Researcher: The target is a phage replication protein from Lactobacillales: MAITVKKELFMLALVTEPNVRKAYEKANISNNTAYKWLNDKEFQSAFTQFKREMMRATTARLQSHTTNAVDVLSKIMVDENAPANARVQSVRTILEYAYKGIELEDISERVERLERNLINDD

The starting antibody Fv, numbered sequentially along each chain, is: VH: QVQLQESGAEVMKPGASVKISCKATGYTFTKYAMEWVKQRPGHGLEWIGEIDPKSGSAYYNEKFKGKATFTADTSSNTAYMQLSSLTSEDSAVYYCARFQFGNWYWGQGTTLTVSS VL: DIELTQSPATLSVTPGDSVSLSCRASQSVSNYLHWYQQKSHESPRLLIKYATQSISGIPSRFSGSGSGTDFTLSINSVETEDFGMYFCQQIYDDVLTFGGGTKLEIK

In silico complex, binder last:
């Protein structure tokens, strides 16, 4: 079945509401319609793609909050009036997450190369 | 890529009917609903409704029930909108479009002029 | 239908200015509101989804705020490619509705 506005509303409700019942109530569809769509292959494929896109958007939002958190830590780090242990903890936190970020980027690059190699081998 | 090609501009008399076509290329026609949108100067954009081209089921904005009728031909990958009992209020640009999760893909628009 | 009212209808600015565009809904749409830029003869370009969420490939000078009935699109330091039409759209119910638009033009 084709993807319609009503199905899109249900997909959004599925990721934002605590359970399927709350989701189909939010989307104003029946229990029977909800489970018919959940078992439909075309709906399942579209929902997988929707979840993938939502993960990218969520990651971008988390990265924005991370920037604000770094700004707070940086202000504490350079504040001569802040307690010495708070300044040390701010430095340590910044350094720890900087190294974790580099490691994650390296892993991501390796995964992308593997995915491209699998496509090209076909 | 996704392309929606609409039929050409129409000049019609009040009371007539018109059928606007929309040929889809660059994607699997039956995978997404076809949306129809009306644009008049000073009135902005109005969503007319959508059709599921696989099942032929249509859902209409209540304001356009009785005015618009949607059909689709899966053998030609073409959607159609018929507007009946035309009045001057129907003069507008009509778009077919694909909409998914915030992303719009519009046809070039079909200008309809209804004049006495 | 949920009515979306945009203001101002036209906003004349100089490149480098920062601006805010308003969209008000006739009833709460929670955060189910999208912002679009539309240039002549093009499909609308999604700028912000769900009131505040950024879109990959959209410049960071675009940001969205608000929830419920009052929403704002902000453009920090307008650039020459930003001039055009902007509209909001709700996805709260199964009848899509659009704001009347705000034209951003060079002063």
């Amino acid at each position: 079945m084709a993807i319609t506005v009503k199905k899109e509303l249900f997909m959004l409700a599925l990721v934002t509401e605590p359970n399927v019942r709350k989701a189909y109530e939010k989307a104003n569809i029946s229990n029977n319609t909800a489970y018919k769509w959940l078992n439909d292959k075309e709906f399942q494929s579209a929902f997988t793609q929707f979840k993938r896109e939502m993960m990218r958007a969520t990651t971008a939002r988390l990265q924005s909050h991370t920037t604000n958190a770094v700004d707070v830590l940086s202000k504490i780090m350079v504040d001569e009036n802040a307690p010495a242990n708070a300044r040390v903890q701010s430095v340590r936190t910044i350094l720890e997450y900087a190294y974790k970020g580099i490691e994650l980027e390296d892993i991501s690059e390796r995964v992308e190369r593997l995915e491209r190699n699998l496509i090209n081998d076909d | 890529q996704v392309q929606l090609q609409e039929s050409g501009a129409e000049v019609m008399k009040p009371g007539a009917s018109v059928k606007i076509s929309c040929k889809a290329t660059g994607y699997t026609f039956t995978k997404y609903a076809m949306e129809w949108v009306k644009q008049r100067p000073g009135h902005g954009l109005e969503w007319i409704g959508e059709i599921d081209p696989k099942s032929g089921s249509a859902y209409y904005n209540e304001k356009f029930k009785g005015k618009a009728t949607f059909t689709a031909d899966t053998s030609s990958n073409t959607a159609y909108m018929q507007l009946s009992s035309l009045t001057s209020e129907d003069s507008a640009v009509y778009y077919c479009a694909r909409f998914q999760f915030g992303n719009w893909y519009w046809g070039q628009g079909t200008t309809l002029t209804v004049s006495s | 239908d949920i009515e979306l009212t945009q203001s101002p209808a036209t906003l004349s600015v100089t490149p480098g200015d920062s601006v805010s565009l308003s969209c008000r809904a006739s009833q709460s749409v929670s955060n189910y509101l999208h912002w679009y830029q539309q240039k002549s003869h093009e499909s609308p370009r999604l700028l912000i989804k769900y009131a505040t969420q950024s879109i990959s490939g959209i410049p960071s000078r675009f940001s969205g705020s608000g929830s419920g009935t009052d929403f704002t699109l902000s453009i920090n330091s307008v650039e020459t490619e930003d001039f055009g039409m902007y509209f909001c759209q709700q996805i709260y119910d199964d009848v899509l509705t659009f704001g009347g638009g705000t034209k951003l033009e060079i002063k």

Modeller: All structures and outcomes here come from computed predictions rather than measurements.

Researcher: What does heavy-chain Y32L, in CDR-H1, do?

Modeller: Predicted affinity is far higher, and this variant becomes the parent sequence. The starting design has no reliable binding pose, whereas this one settles with Leu32 just brushing the target's Ala2 and Ile3. Such light contact hardly explains the gain; perhaps the bulkier tyrosine obstructs the target's N-terminal loop.

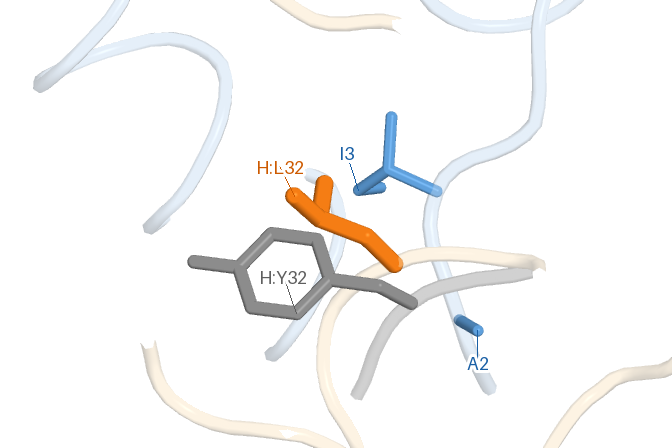
Heavy-chain Y32L beside target Ala2 and Ile3, with the old side chain gray, the new one orange and target residues blue. Here and below, any dashes link polar atoms that lie close in one sampled model; only those that persist from model to model count as bonds in the text.

Researcher: And heavy-chain F99I, in CDR-H3?

Modeller: It ranks lower and is dropped. Phe99 rests against the target's Val5 and Glu8, while isoleucine reaches only Val5. Heavy-chain Trp104 also loses Val5, although light-chain Asp94 gains a salt bridge to target Lys6. The broad ring seems to cover this helix better than a branched side chain.

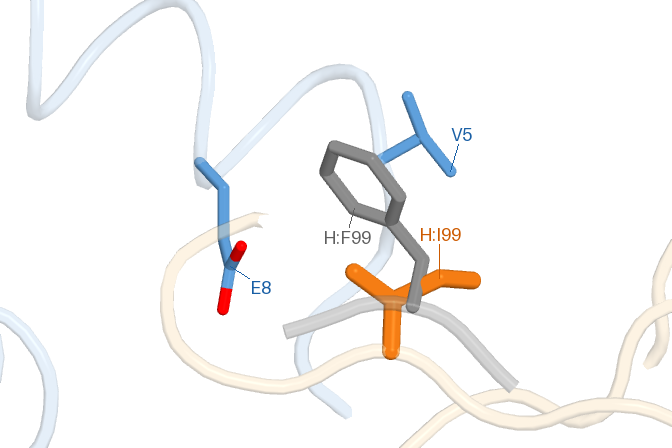
Heavy-chain F99I with target Val5 and Glu8.

Researcher: How does light-chain I91F, in CDR-L3, fare?

Modeller: It is expected to be a much weaker binder, so Ile91 stays. Isoleucine nestles against the target's Val5 and Leu9, but with phenylalanine no dependable pose emerges. Both are hydrophobic, so the ring's size or shape is the likely problem.

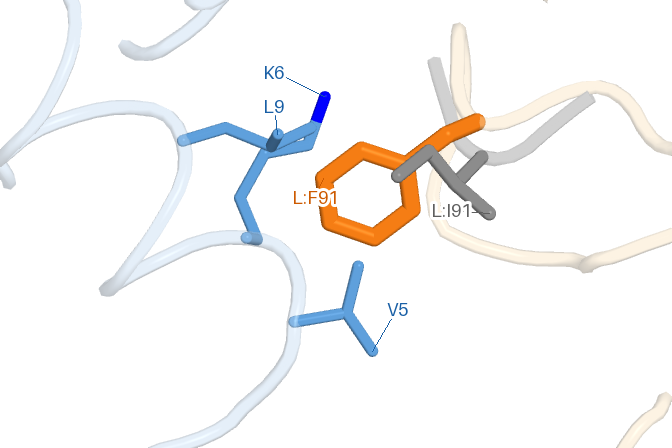
Light-chain I91F laid onto the parent's pose, with target Val5, Lys6 and Leu9.

Researcher: What about heavy-chain P53K, in CDR-H2?

Modeller: Predicted affinity is lower, and the parent sequence stands. Pro53 grazes the target's Ala2, and lysine finds no lasting partner. That small loss explains little, though proline's rigidity may help shape the loop.

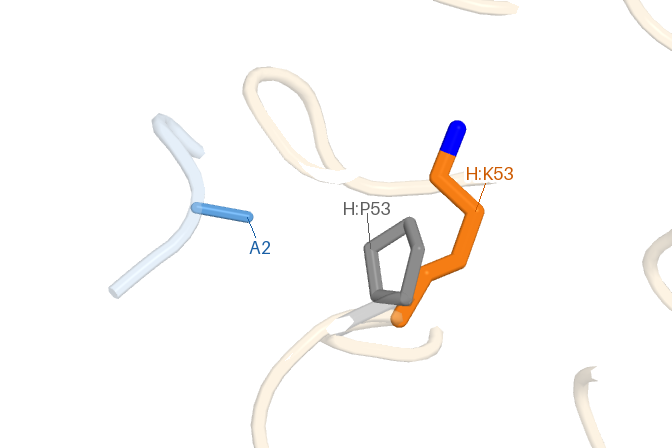
Heavy-chain P53K near target Ala2.

Researcher: What happens with light-chain N31D, in CDR-L1?

Modeller: This variant ranks higher and is the new parent sequence. Asn31 only skims the target's Lys26, whereas Asp31 forms a salt bridge with it. Aspartate has nearly the same shape as asparagine, so the benefit probably comes from placing a negative charge beside the lysine.

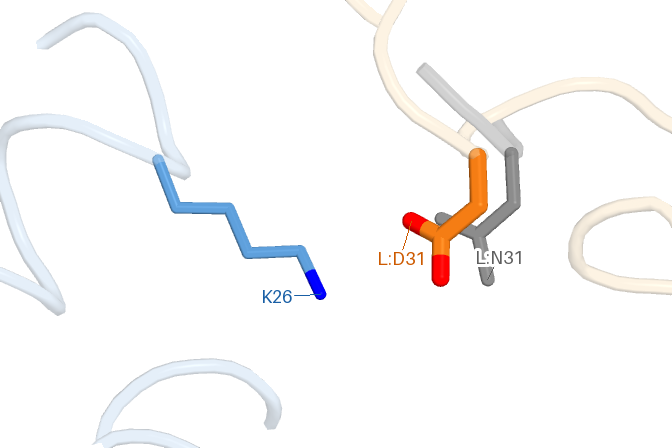
Light-chain N31D with target Lys26.

Researcher: How does heavy-chain F99S compare?

Modeller: It is expected to be a weaker binder, and Phe99 is retained. Serine trades the ring's packing against target Val5 and Glu8 for a hydrogen bond to Glu8, and light-chain Tyr32 gains one to the backbone of target Leu9. These bonds apparently cannot repay the lost nonpolar contact.

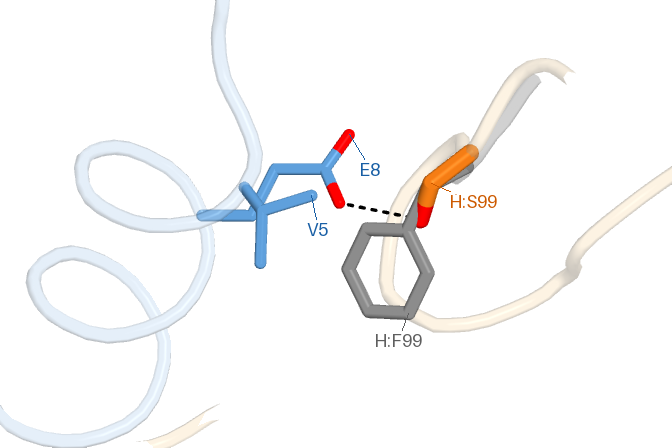
Heavy-chain F99S with target Val5 and Glu8.

Researcher: And heavy-chain W104F, in CDR-H3?

Modeller: Predicted affinity is about the same, so the parent sequence keeps Trp104. Both rings lie against the target's Val5, suggesting that the smaller one supplies enough surface.

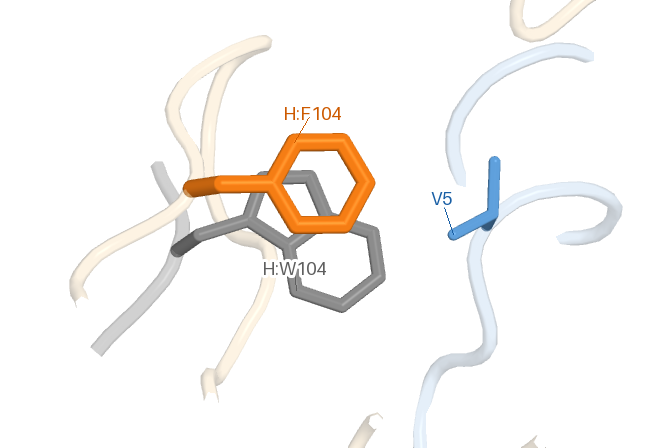
Heavy-chain W104F with target Val5.

Researcher: What does heavy-chain F99D do?

Modeller: It ranks far lower and is discarded. The packing of Phe99 on target Val5 and Glu8 gives way to a complex with no trustworthy pose. Like serine, aspartate removes the ring, but it would also put a negative charge near Glu8, which may explain the steeper fall.

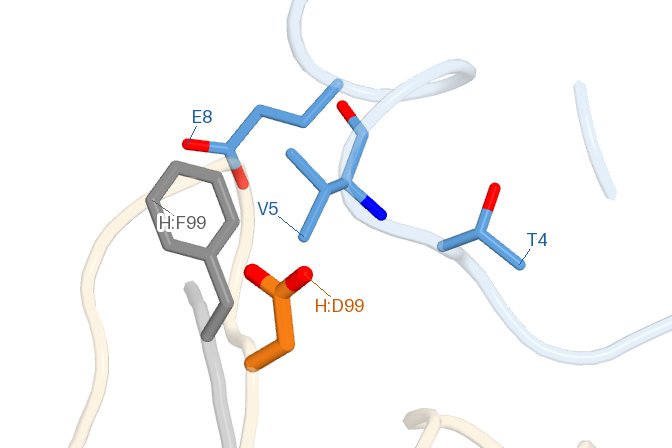
Heavy-chain F99D laid onto the parent's pose, with target Thr4, Val5 and Glu8.

Researcher: What about heavy-chain F101L, also in CDR-H3?

Modeller: The variant is expected to be a stronger binder and takes over as the parent sequence. Leu101 keeps the backbone hydrogen bond to target Glu8 and the packing against Phe50 and Glu53, while exchanging Gln49 for Met54. Leucine may fit better beside the hydrophobic Phe50 and Met54.

Other contacts shift too. Light-chain Tyr32 gains a hydrogen bond to the backbone of target Lys26, and the backbone of light-chain Tyr92 gains one to target Asn28. Heavy-chain Lys54 loses its salt bridge to target Glu42. The benefit may therefore be spread across the interface.

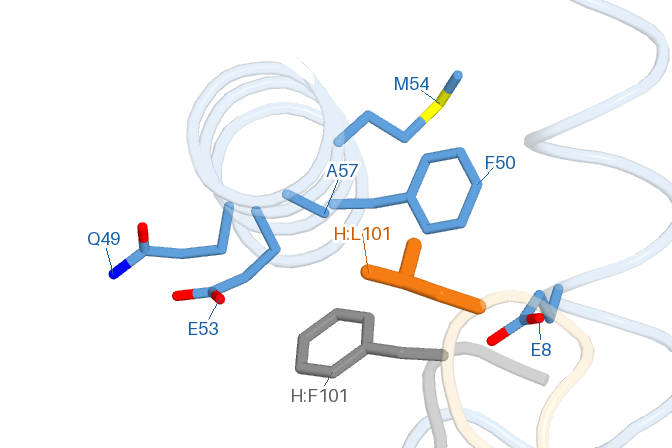
Heavy-chain F101L with target Glu8, Gln49, Phe50, Glu53, Met54 and Ala57.

Researcher: How does light-chain I91R fare?

Modeller: Predicted affinity is much lower, so Ile91 remains. Where isoleucine meets the target's Val5 and Leu9, arginine leaves the complex without a credible pose. A long, charged side chain probably suits this nonpolar patch poorly, especially with target Lys6 nearby.

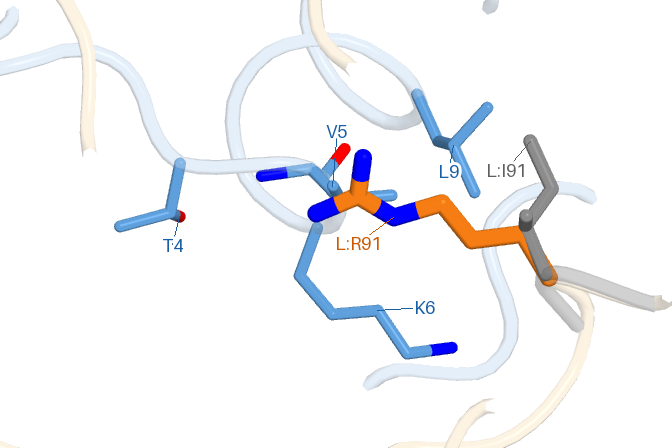
Light-chain I91R laid onto the parent's pose, with target Thr4, Val5, Lys6 and Leu9.

Researcher: And heavy-chain E35M, in CDR-H1?

Modeller: It ranks lower and is set aside. Glu35 makes only glancing contact with the target's Val5, and methionine makes no consistent contact with the target. The contacts give no clear reason for the decline.

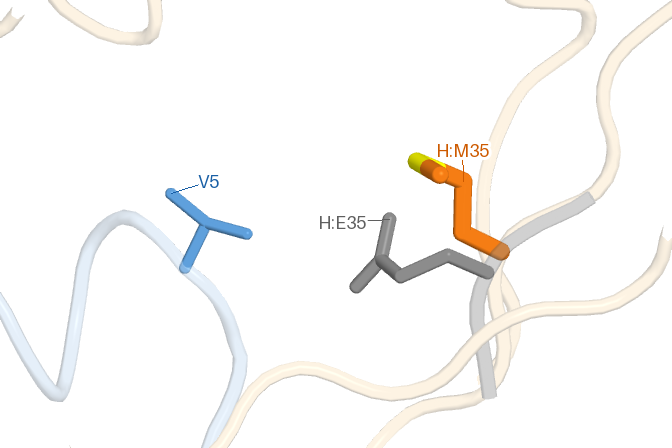
Heavy-chain E35M near target Val5.

Researcher: What happens with light-chain I91L?

Modeller: It ranks about level, leaving the parent sequence as it is. Leucine keeps the contact with target Val5 but loses Leu9. Meanwhile light-chain Leu96 comes up against Val5, and heavy-chain Lys54 regains its salt bridge to target Glu42, possibly compensating. Set beside phenylalanine and arginine, this suggests that the position needs a medium-sized aliphatic residue.

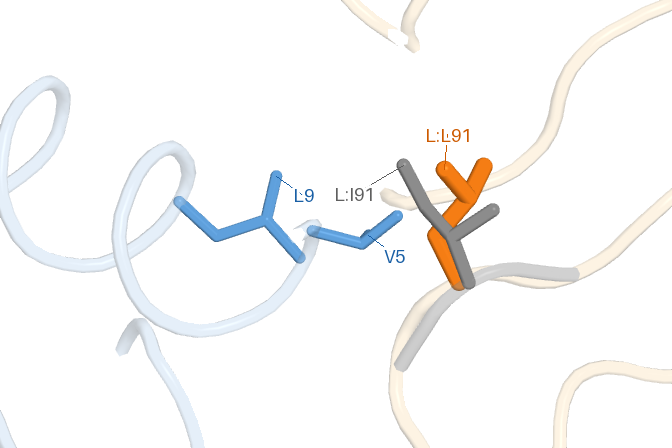
Light-chain I91L with target Val5 and Leu9.

Researcher: What about heavy-chain S55D, in CDR-H2?

Modeller: Predicted affinity hardly moves, and Ser55 stays. Neither residue holds a contact with the target, so unlike light-chain Asp31, this new charge has no partner there.

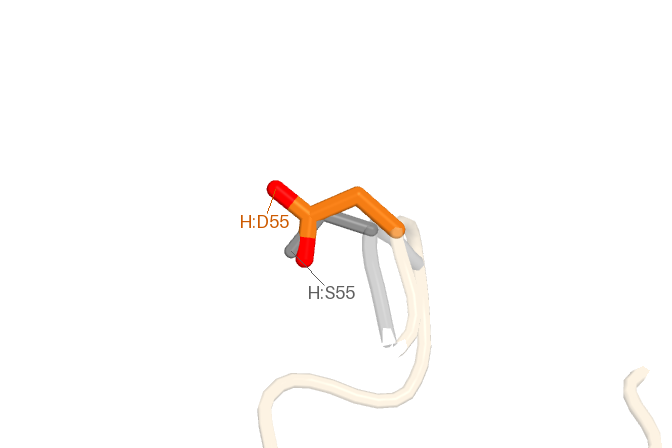
Heavy-chain S55D, with no target residue close enough to be drawn.

Researcher: How does light-chain Y32L, in CDR-L1, compare?

Modeller: It is expected to bind about as well, and is not carried forward. Tyr32 lies against the target's Leu9, Lys26 and Ala27 and hydrogen-bonds to the Lys26 backbone. Leucine retains only the Leu9 contact. That may be the one that matters, though the contacts do not explain why the losses cost so little.

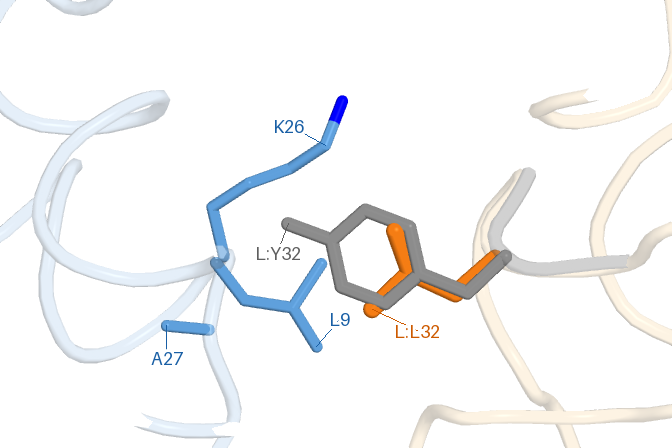
Light-chain Y32L with target Leu9, Lys26 and Ala27.

Researcher: What does heavy-chain W104F do now that the parent sequence has heavy-chain Leu101?

Modeller: Again the ranking is essentially unchanged, and Trp104 is kept. Phenylalanine preserves tryptophan's contact with target Val5, so either ring appears adequate in both backgrounds.

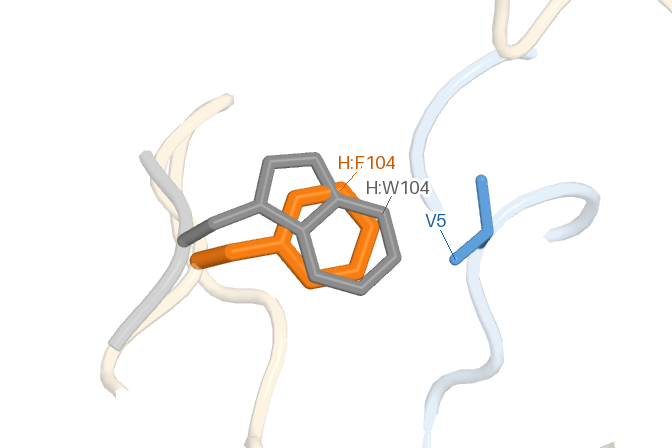
Heavy-chain W104F with target Val5.

Researcher: And light-chain Y92F, in CDR-L3?

Modeller: Predicted affinity is similar, so Tyr92 stays. Both residues lean on the target's Asn28 and use their backbone to hydrogen-bond with its Lys6 and Asn28. None of this appears to need the tyrosine hydroxyl.

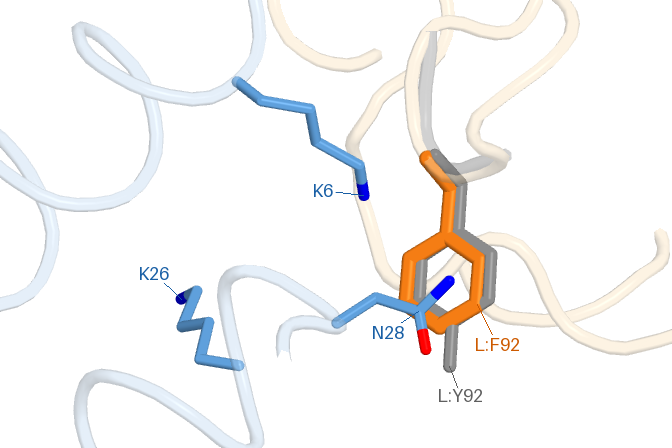
Light-chain Y92F with target Lys6, Lys26 and Asn28.

Researcher: How does heavy-chain L32V fare?

Modeller: It ranks about the same, and Leu32 is retained. Valine brushes the target's Ala2 and Ile3 just as leucine does. This fits the idea that removing tyrosine's bulk matters more than any contact its replacement makes.

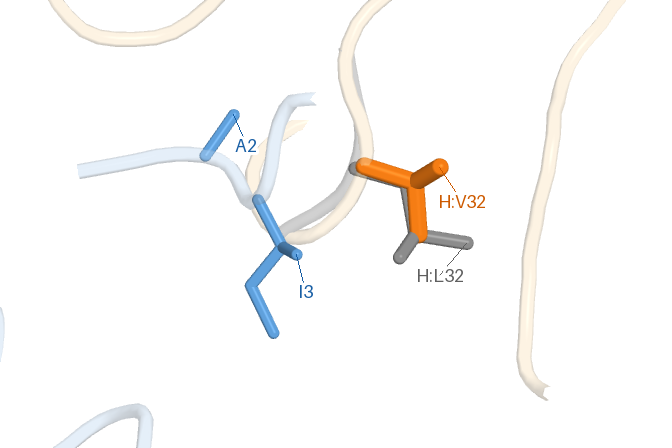
Heavy-chain L32V beside target Ala2 and Ile3.

Researcher: Which design comes out best overall?

Modeller: The one with heavy-chain Y32L + F101L and light-chain N31D. It ranks far higher than the start, although its predicted interface carries only moderate confidence.

Its sequence is: VH: QVQLQESGAEVMKPGASVKISCKATGYTFTKLAMEWVKQRPGHGLEWIGEIDPKSGSAYYNEKFKGKATFTADTSSNTAYMQLSSLTSEDSAVYYCARFQLGNWYWGQGTTLTVSS VL: DIELTQSPATLSVTPGDSVSLSCRASQSVSDYLHWYQQKSHESPRLLIKYATQSISGIPSRFSGSGSGTDFTLSINSVETEDFGMYFCQQIYDDVLTFGGGTKLEIK

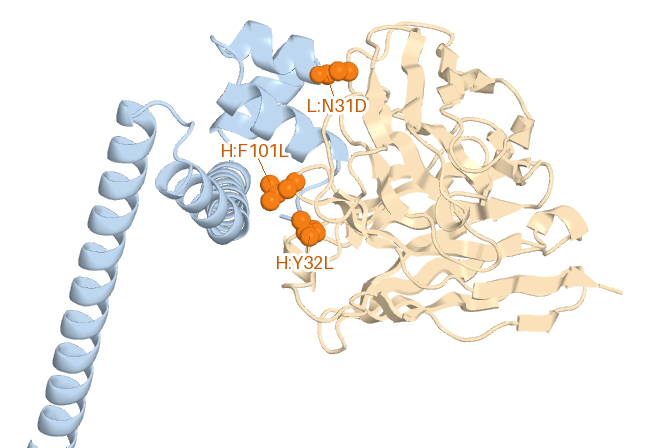
The whole final complex, with the target pale blue, the binder pale orange and the side chains that differ from the start as orange spheres.

Researcher: What does this target want from a binder?

Modeller: The predictions favor nonpolar cover for the target helix bearing Val5, Glu8 and Leu9. That means phenylalanine at heavy-chain 99, either tryptophan or phenylalanine at heavy-chain 104, and isoleucine or leucine at light-chain 91. They also favor leucine at heavy-chain 101 against target Phe50 and Met54, aspartate at light-chain 31 opposite target Lys26, and a modest aliphatic residue at heavy-chain 32. Light-chain 32 accepts tyrosine or leucine, and light-chain 92 tyrosine or phenylalanine.

Several other modelled contacts are untested by replacement. Heavy-chain Lys31 and Ala33 form backbone hydrogen bonds with target Ile3, while heavy-chain Glu50 and Asp52 meet target Thr4 and Ala2, respectively. The backbone of heavy-chain Gly102 bonds to target Glu8, and light-chain Tyr50 covers target Leu9 and Leu12.

The predictions most strongly disfavor tyrosine at heavy-chain 32, aspartate at heavy-chain 99, and phenylalanine or arginine at light-chain 91. They also argue against isoleucine or serine at heavy-chain 99, and for keeping heavy-chain Glu35 and Pro53, despite how little those two touch the target.